The target was polyhydroxyalkanoic acid synthase from Myxococcota.

Target sequence: MATIDIRRQHALTKDEARTRAEELARGMEDKLGIQWRWDGDVIRFEAPGGAAKGTKGLVRVEASAVHVAIDLPFLLKAMKGMVESKVNDKLDAVLGRA

Starting antibody Fv, with heavy (HC) and light (LC) chains each numbered sequentially: VH: EVQLVQSGAEVKKPGESLKISCKGSGYTFTSYYIGWVRQMPGKGLEWMGIIYPDDSDTRYSPSFQGQVTISADKSISTAYLQWSSLKASDTAMYYCARFRVSFSGHLYFDYWGQGTLVTVSS VL: QSVLTQPPSVSGAPGQRVTISCTGSSSIVEDLTNIHWYQQLPGTAPKLLIYGNNKRASGVPDRFSGSKSGTSASLAITGLQSEDEADYYCQSAIVERSPIVFGGGTKLTVL

Co-folded model of the target and the binder:
Amino acid sequence: MATIDIRRQHALTKDEARTRAEELARGMEDKLGIQWRWDGDVIRFEAPGGAAKGTKGLVRVEASAVHVAIDLPFLLKAMKGMVESKVNDKLDAVLGRA
Amino acid sequence: EVQLVQSGAEVKKPGESLKISCKGSGYTFTSYYIGWVRQMPGKGLEWMGIIYPDDSDTRYSPSFQGQVTISADKSISTAYLQWSSLKASDTAMYYCARFRVSFSGHLYFDYWGQGTLVTVSS
Amino acid sequence: QSVLTQPPSVSGAPGQRVTISCTGSSSIVEDLTNIHWYQQLPGTAPKLLIYGNNKRASGVPDRFSGSKSGTSASLAITGLQSEDEADYYCQSAIVERSPIVFGGGTKLTVL
């Protein structure tokens, strides 16, 4: 089963990091039709329909890092490289503005 | 160029085992699914199953679940279709094909092997 | 019984236009994805012809075209030529049930 697991260090406060993680989630919502919610320091998300149906994941905010984990369903495993690239680009954008 | 080259024709008796192969070249083998398709004499195309060679995750058509085994050896860019005990009704042409998947909903076979004719008779 | 229904055969004279239909059952229409088409010339492997409902594969002449509306898709061939005599298959997926479903196939005869 394909799993995307990306950790990115940050020098932000936890509150700032939470704001940036939410920006990441909203970007994925816009591009992939993802539904998301906060669960403590973790944003949980899933794609309930459309071409990305069955995709699930989380964004965990830690004191010095942000962790993005994504589970791709069977038919989307071949898209792993593209999804990783998009996530890394977004993390660069939202965390690099400190 | 992308190629899928299948093993040669087979003539077998009922009850014998068989493993046929499909070797991919000209592309990154582990980045694409391989599907197997049966065509009985004079009949249409039937999807048998599909494998993602990178982790060997496999899905079978309900009609073929438990009837065949699909596997891959990614170190030699090869997928396999295997029977433990052939029946006369397994007489058919068998194709492997590379399966494309995209977010835009394009789920199709872009390159096909030449086919392997399997004949099972007494 | 095929989930995607095609006529068993169609025919046309050289230069004419023919169409081949591919119809999903009404109970699964909402679950179908895009429709793709394959040409199988006599004694050969299938070849991708149309993908994503209406996009031609590389090297396919523009006299081949595809469309999809509701439960039905259509392959059209204009300027029919003797070399077009082949079997034609549509293919789709059923979301969350089957990643691959073929139509029963249509034999095209050029008169």

Every structure and binding outcome here was predicted by computation rather than measured.

The first candidate, HC D55N, loosened the predicted hold on the target relative to the starting design. The aspartate had formed a salt bridge with target K77, and the variant could not be placed with confidence. Asparagine is similar in size but neutral, which suggested that the charge mattered.

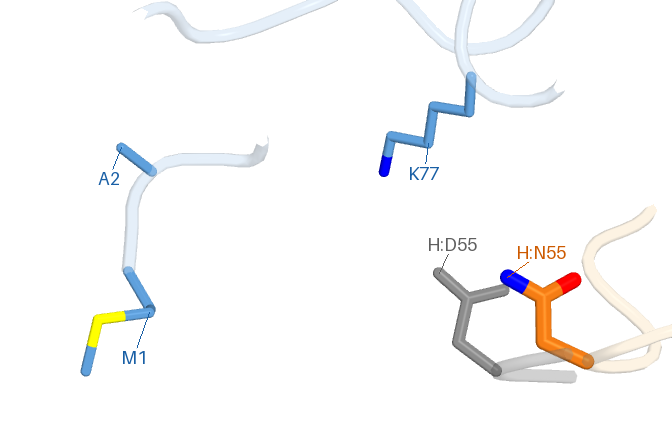
HC D55N, with the old side chain in gray, the new one in orange, and target M1, A2 and K77 in blue. These views use one predicted model apiece and draw its polar contacts as dashes; only those that persist from model to model count as bonds in the text.

The HC D57W variant was predicted to associate far less readily than the start, and had no reliable pose. The aspartate had rested against target F74 and paired with target K77. Lost charge, added bulk or both could explain the drop.

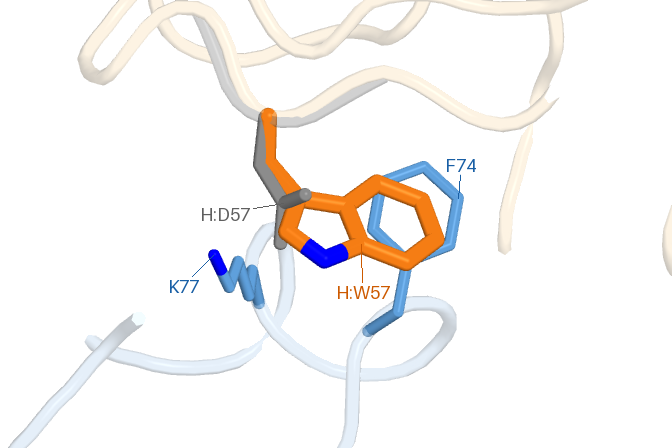
HC D57W laid onto the earlier design's pose, beside target F74 and K77.

HC F99L, in CDR-H3, was expected to bind far less tightly than the start. The phenylalanine had only grazed target L75, and the leucine variant gave no trustworthy model, so the contacts did not explain so large a loss.

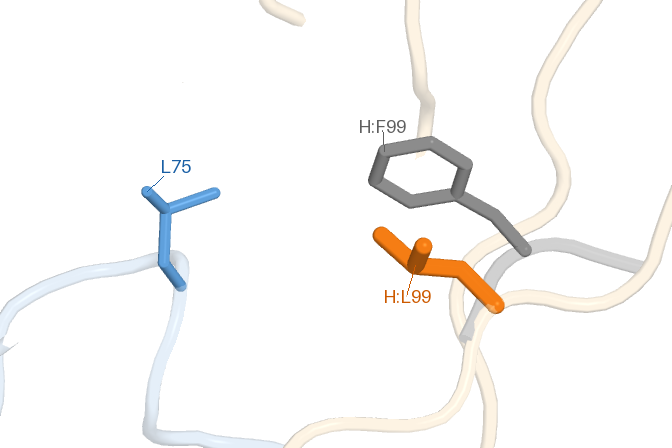
HC F99L with target L75.

HC I50L/R59S with LC V95W left the modeled hold about as it was, and the start remained the best design so far. Both HC positions still lay against target F74, while the LC position traded a faint touch on target K53 for packing against target A51.

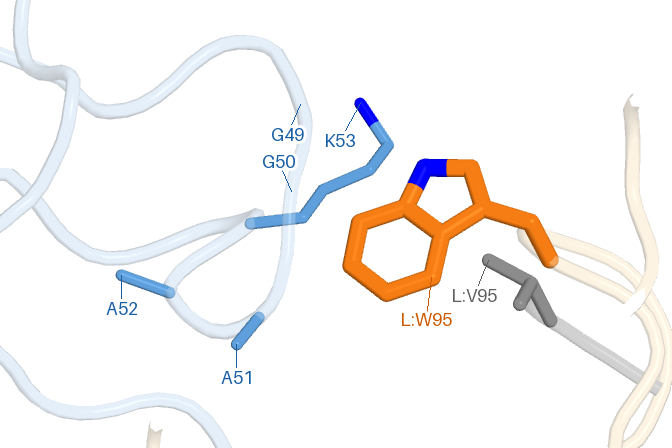
LC V95W with target G49 through K53.

The HC Y33D/V101W/F103T candidate was computed to associate far less readily than the start, with no dependable pose. HC Y33 had hydrogen-bonded to the backbone of target F74, L75 and K77, while HC V101 and F103 together covered a greasy patch including target L75, L76, M79 and M82. Disrupting that cover probably hurt, though no single replacement could be blamed.

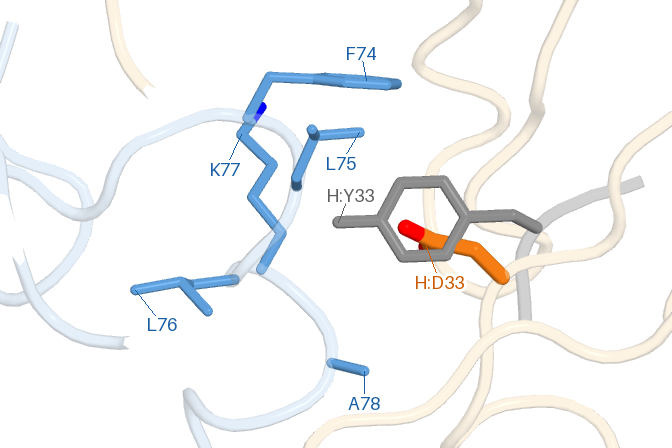
HC Y33D with target F74 through A78.

HC Y52F was predicted to bind about as tightly as the start and was not kept. Either ring sat against target K77 and A78, so the hydroxyl seemed dispensable at this CDR-H2 position.

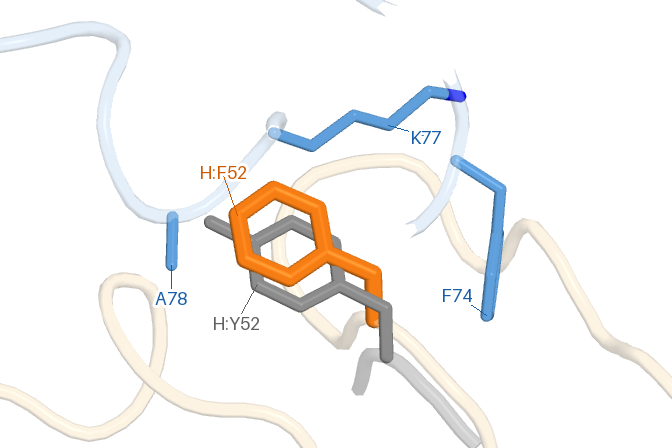
HC Y52F with target F74, K77 and A78.

HC D54R left the expected hold essentially unchanged, and the start stayed in place. Neither side chain made lasting contact with the target, which may be why a charge reversal was tolerated right beside HC D55.

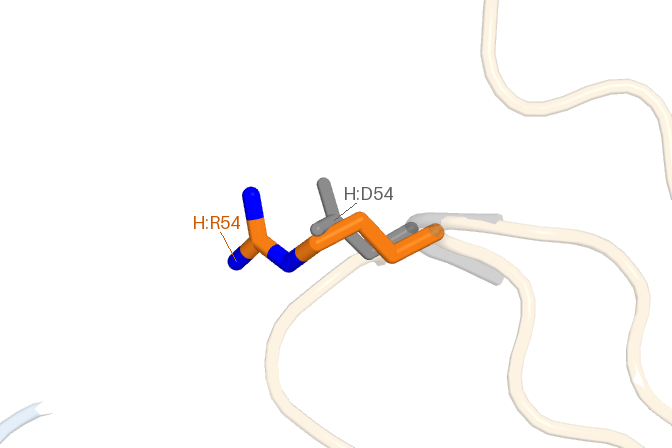
HC D54R, with no target residue close enough to draw.

The HC Y33H/F103L/S104G variant was predicted to associate more readily than the start and became the best design so far. The histidine, in CDR-H1, kept the hydrogen bond to the target F74 backbone and the packing against target F74 and L75, but gave up the tyrosine's other contacts. The leucine covered only target M82, and the glycine, like the serine, brushed target A51. Elsewhere, HC V101 gained contact with target M79, and LC V95 with target L76. Smaller side chains may have let their neighbors settle closer, but the gain belonged to the group.

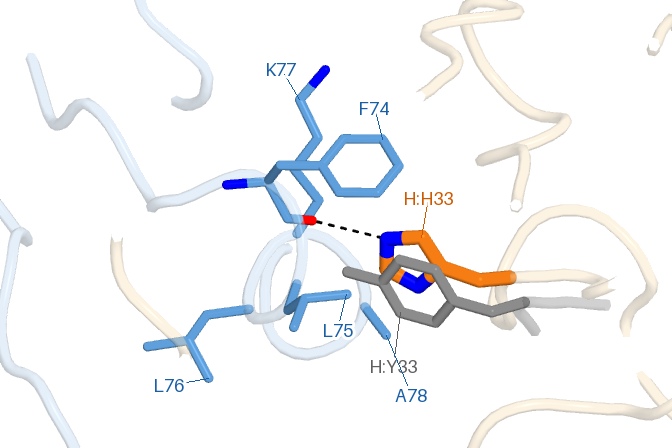
HC Y33H with target F74 through A78.

HC G104S with LC I28L/A57P was modeled to bind about as tightly as this new best and was set aside. None of the new residues engaged the target steadily. The salt bridge from LC D31 to target K53 disappeared, as did packing between LC V95 and target P73, at no evident cost.

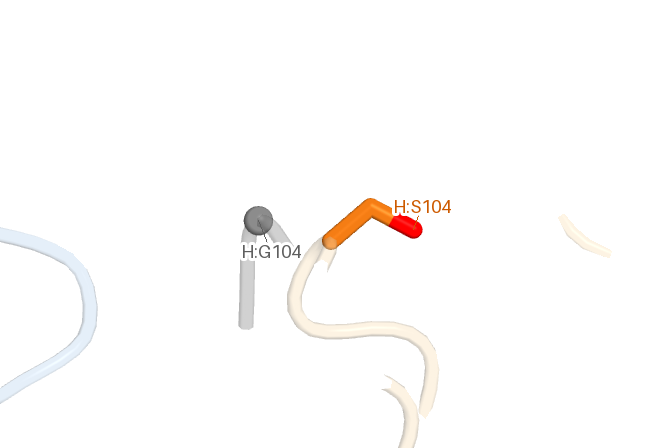
HC G104S, with no target residue near enough to show.

HC Y52E/D55E with LC S98F made the predicted hold far looser than in the best design so far, and the pose became uncertain. The tyrosine had packed against target K77 and A78 and bonded to that lysine's backbone, the aspartate had paired with its charge, and the serine had met target F74 and L75. Extra negative charge apparently could not make up for disturbing this fit.

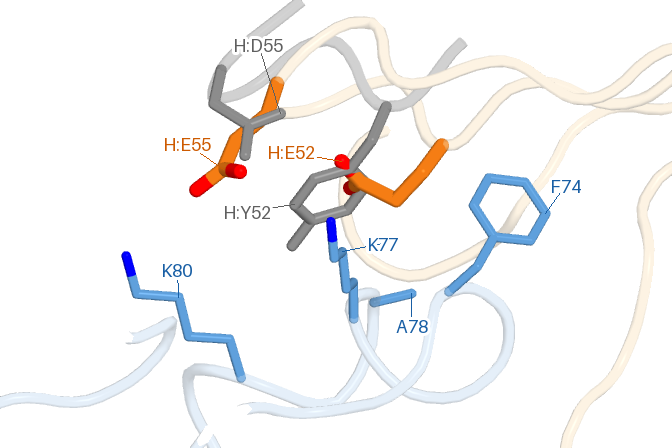
HC Y52E/D55E with target F74, K77, A78 and K80.

The HC F99W variant was expected to associate about as readily as the best design so far and was not adopted. The phenylalanine by now packed against target L75, and tryptophan did likewise while adding a hydrogen bond to its backbone. HC I50 and L107 gained packing too, without clear benefit. Given the earlier leucine result, this position seemed to prefer an aromatic ring.

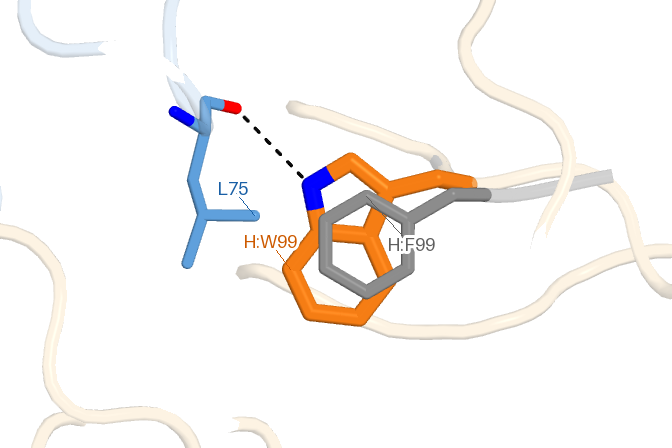
HC F99W with target L75.

HC L107I was computed to bind about as tightly as the best design so far, which stood. Leucine had skimmed target L75 and L76, and isoleucine skimmed only the former. HC H33 picked up target A78 as HC Y52 lost it, while HC V101 left target M79 and the LC D31 salt bridge broke.

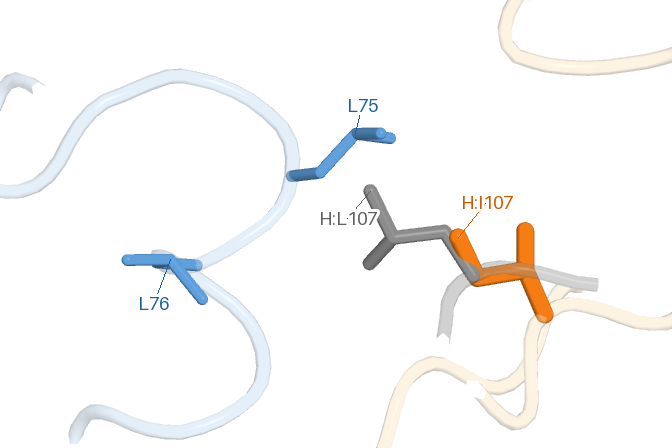
HC L107I with target L75 and L76.

LC P99L, in CDR-L3, tightened the predicted hold over the best design so far and was carried forward. The proline had no stable target contact in that design, and leucine only just reached target L75. However, HC I50 and L107 now both packed against that same target residue, so the benefit may have come indirectly, from a snugger hydrophobic pocket.

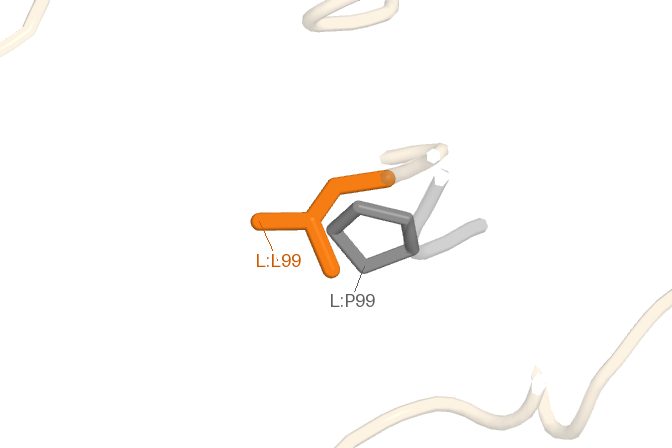
LC P99L, with no target residue within drawing range.

The candidate combining HC L107M with LC T33I/S98L was predicted to associate far less readily than the updated best. Methionine kept the contact with target L75, and the new leucine pressed against target F74 and L75, which serine had only brushed. But the isoleucine lost threonine's contact with target A51, and LC D31 lost its bridge to target K53. That bridge had vanished harmlessly before, so it was unlikely to be the whole explanation.

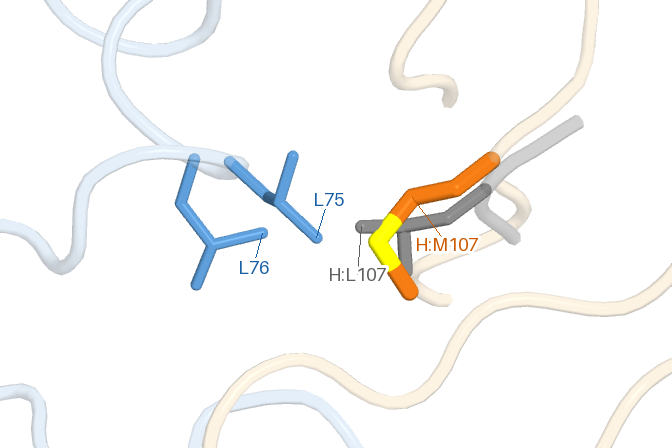
HC L107M with target L75 and L76.

HC S31T/R59Y/V101L was expected to bind less tightly than the best design so far. Threonine remained at the fringe of target A78, and tyrosine took over arginine's contact with target F74. Leucine added target L76 to valine's contact with target M79, but HC L107 came away from target L75, perhaps a poor exchange.

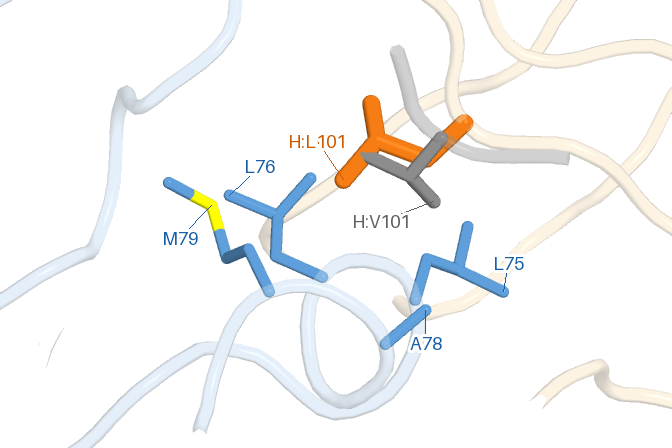
HC V101L with target L75, L76, A78 and M79.

HC H33G/V101I/G104R left the modeled hold looser than in the best design so far. Glycine gave up histidine's backbone hydrogen bond and its packing against target F74 and L75, and HC I50 also lost target L75. Isoleucine spread onto target L76 and A78, arginine grazed target A51, and HC Y52 bonded to the backbone of target F74 and L75, but these additions apparently did not compensate.

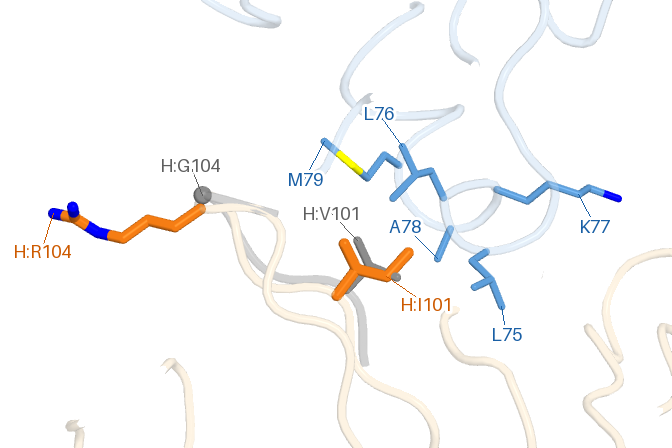
HC V101I/G104R with target L75 through M79.

The HC I50F/T58V/V101P variant was computed to associate less readily than the best design so far. Phenylalanine kept isoleucine's contacts with target F74 and L75, the new valine lost threonine's slight touch on target F74, and proline reached target L76 and A78 as well as M79. HC L107 again lost target L75, hinting that enclosing this leucine mattered more than broader contact nearby.

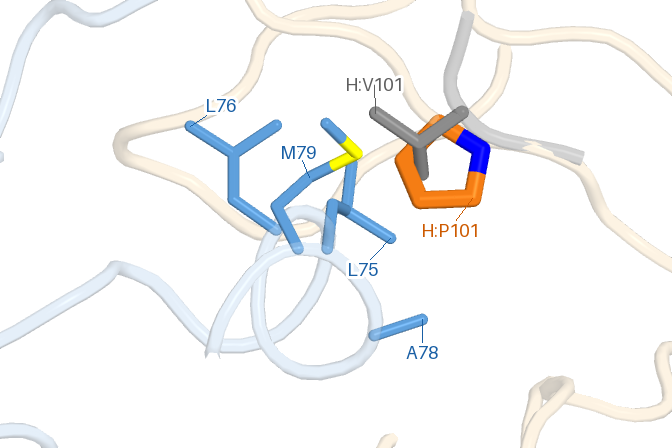
HC V101P with target L75, L76, A78 and M79.

HC L103F was predicted to bind about as tightly as the best design so far and was not retained. Restoring phenylalanine extended the contact from target M82 to target M79 as well, but either hydrophobic side chain seemed adequate beside these flexible methionines.

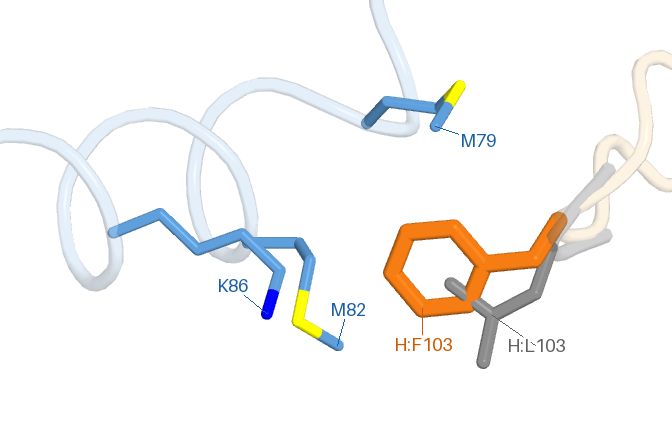
HC L103F with target M79, M82 and K86.

The best design overall carried HC Y33H/F103L/S104G and LC P99L. Its predicted binding was far better than the start's, and its interface was modeled with moderate confidence.

Final sequence: VH: EVQLVQSGAEVKKPGESLKISCKGSGYTFTSYHIGWVRQMPGKGLEWMGIIYPDDSDTRYSPSFQGQVTISADKSISTAYLQWSSLKASDTAMYYCARFRVSLGGHLYFDYWGQGTLVTVSS VL: QSVLTQPPSVSGAPGQRVTISCTGSSSIVEDLTNIHWYQQLPGTAPKLLIYGNNKRASGVPDRFSGSKSGTSASLAITGLQSEDEADYYCQSAIVERSLIVFGGGTKLTVL

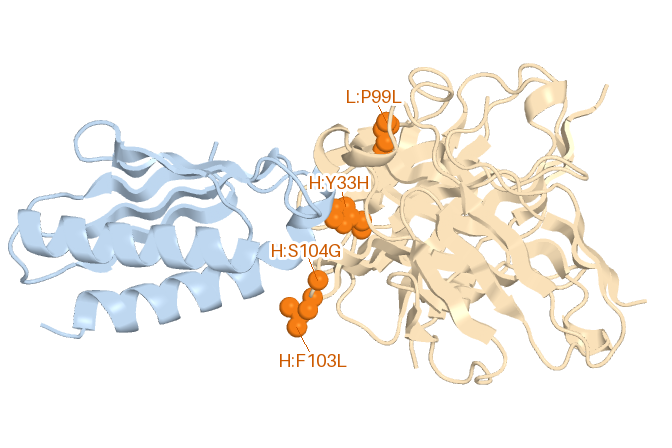
The final complex, with the target in pale blue, the binder in pale orange, and side chains that differ from the start as orange spheres.

The predictions favored a binder that enclosed the target's helical F74 and L75. That meant hydrophobic side chains at HC 50, HC 107 and LC 100, leucine at LC 99, an aromatic ring at HC 99, and a ring able to hydrogen-bond to the target backbone at HC 33. Target K77 was best served by aspartates at HC 55 and 57 and an aromatic residue at HC 52. Valine at HC 101 and leucine or phenylalanine at HC 103 suited target M79 and M82. At the edges, LC T33 met target A51, LC V95 covered target P73 and L76, and acidic LC D31 and E96 paired with target K53.

The predictions argued against removing either aspartate beside target K77 or putting leucine at HC 99. They also disfavored stripping the ring from HC 33, replacing HC V101 or enlarging LC S98, though those replacements were only tried alongside others.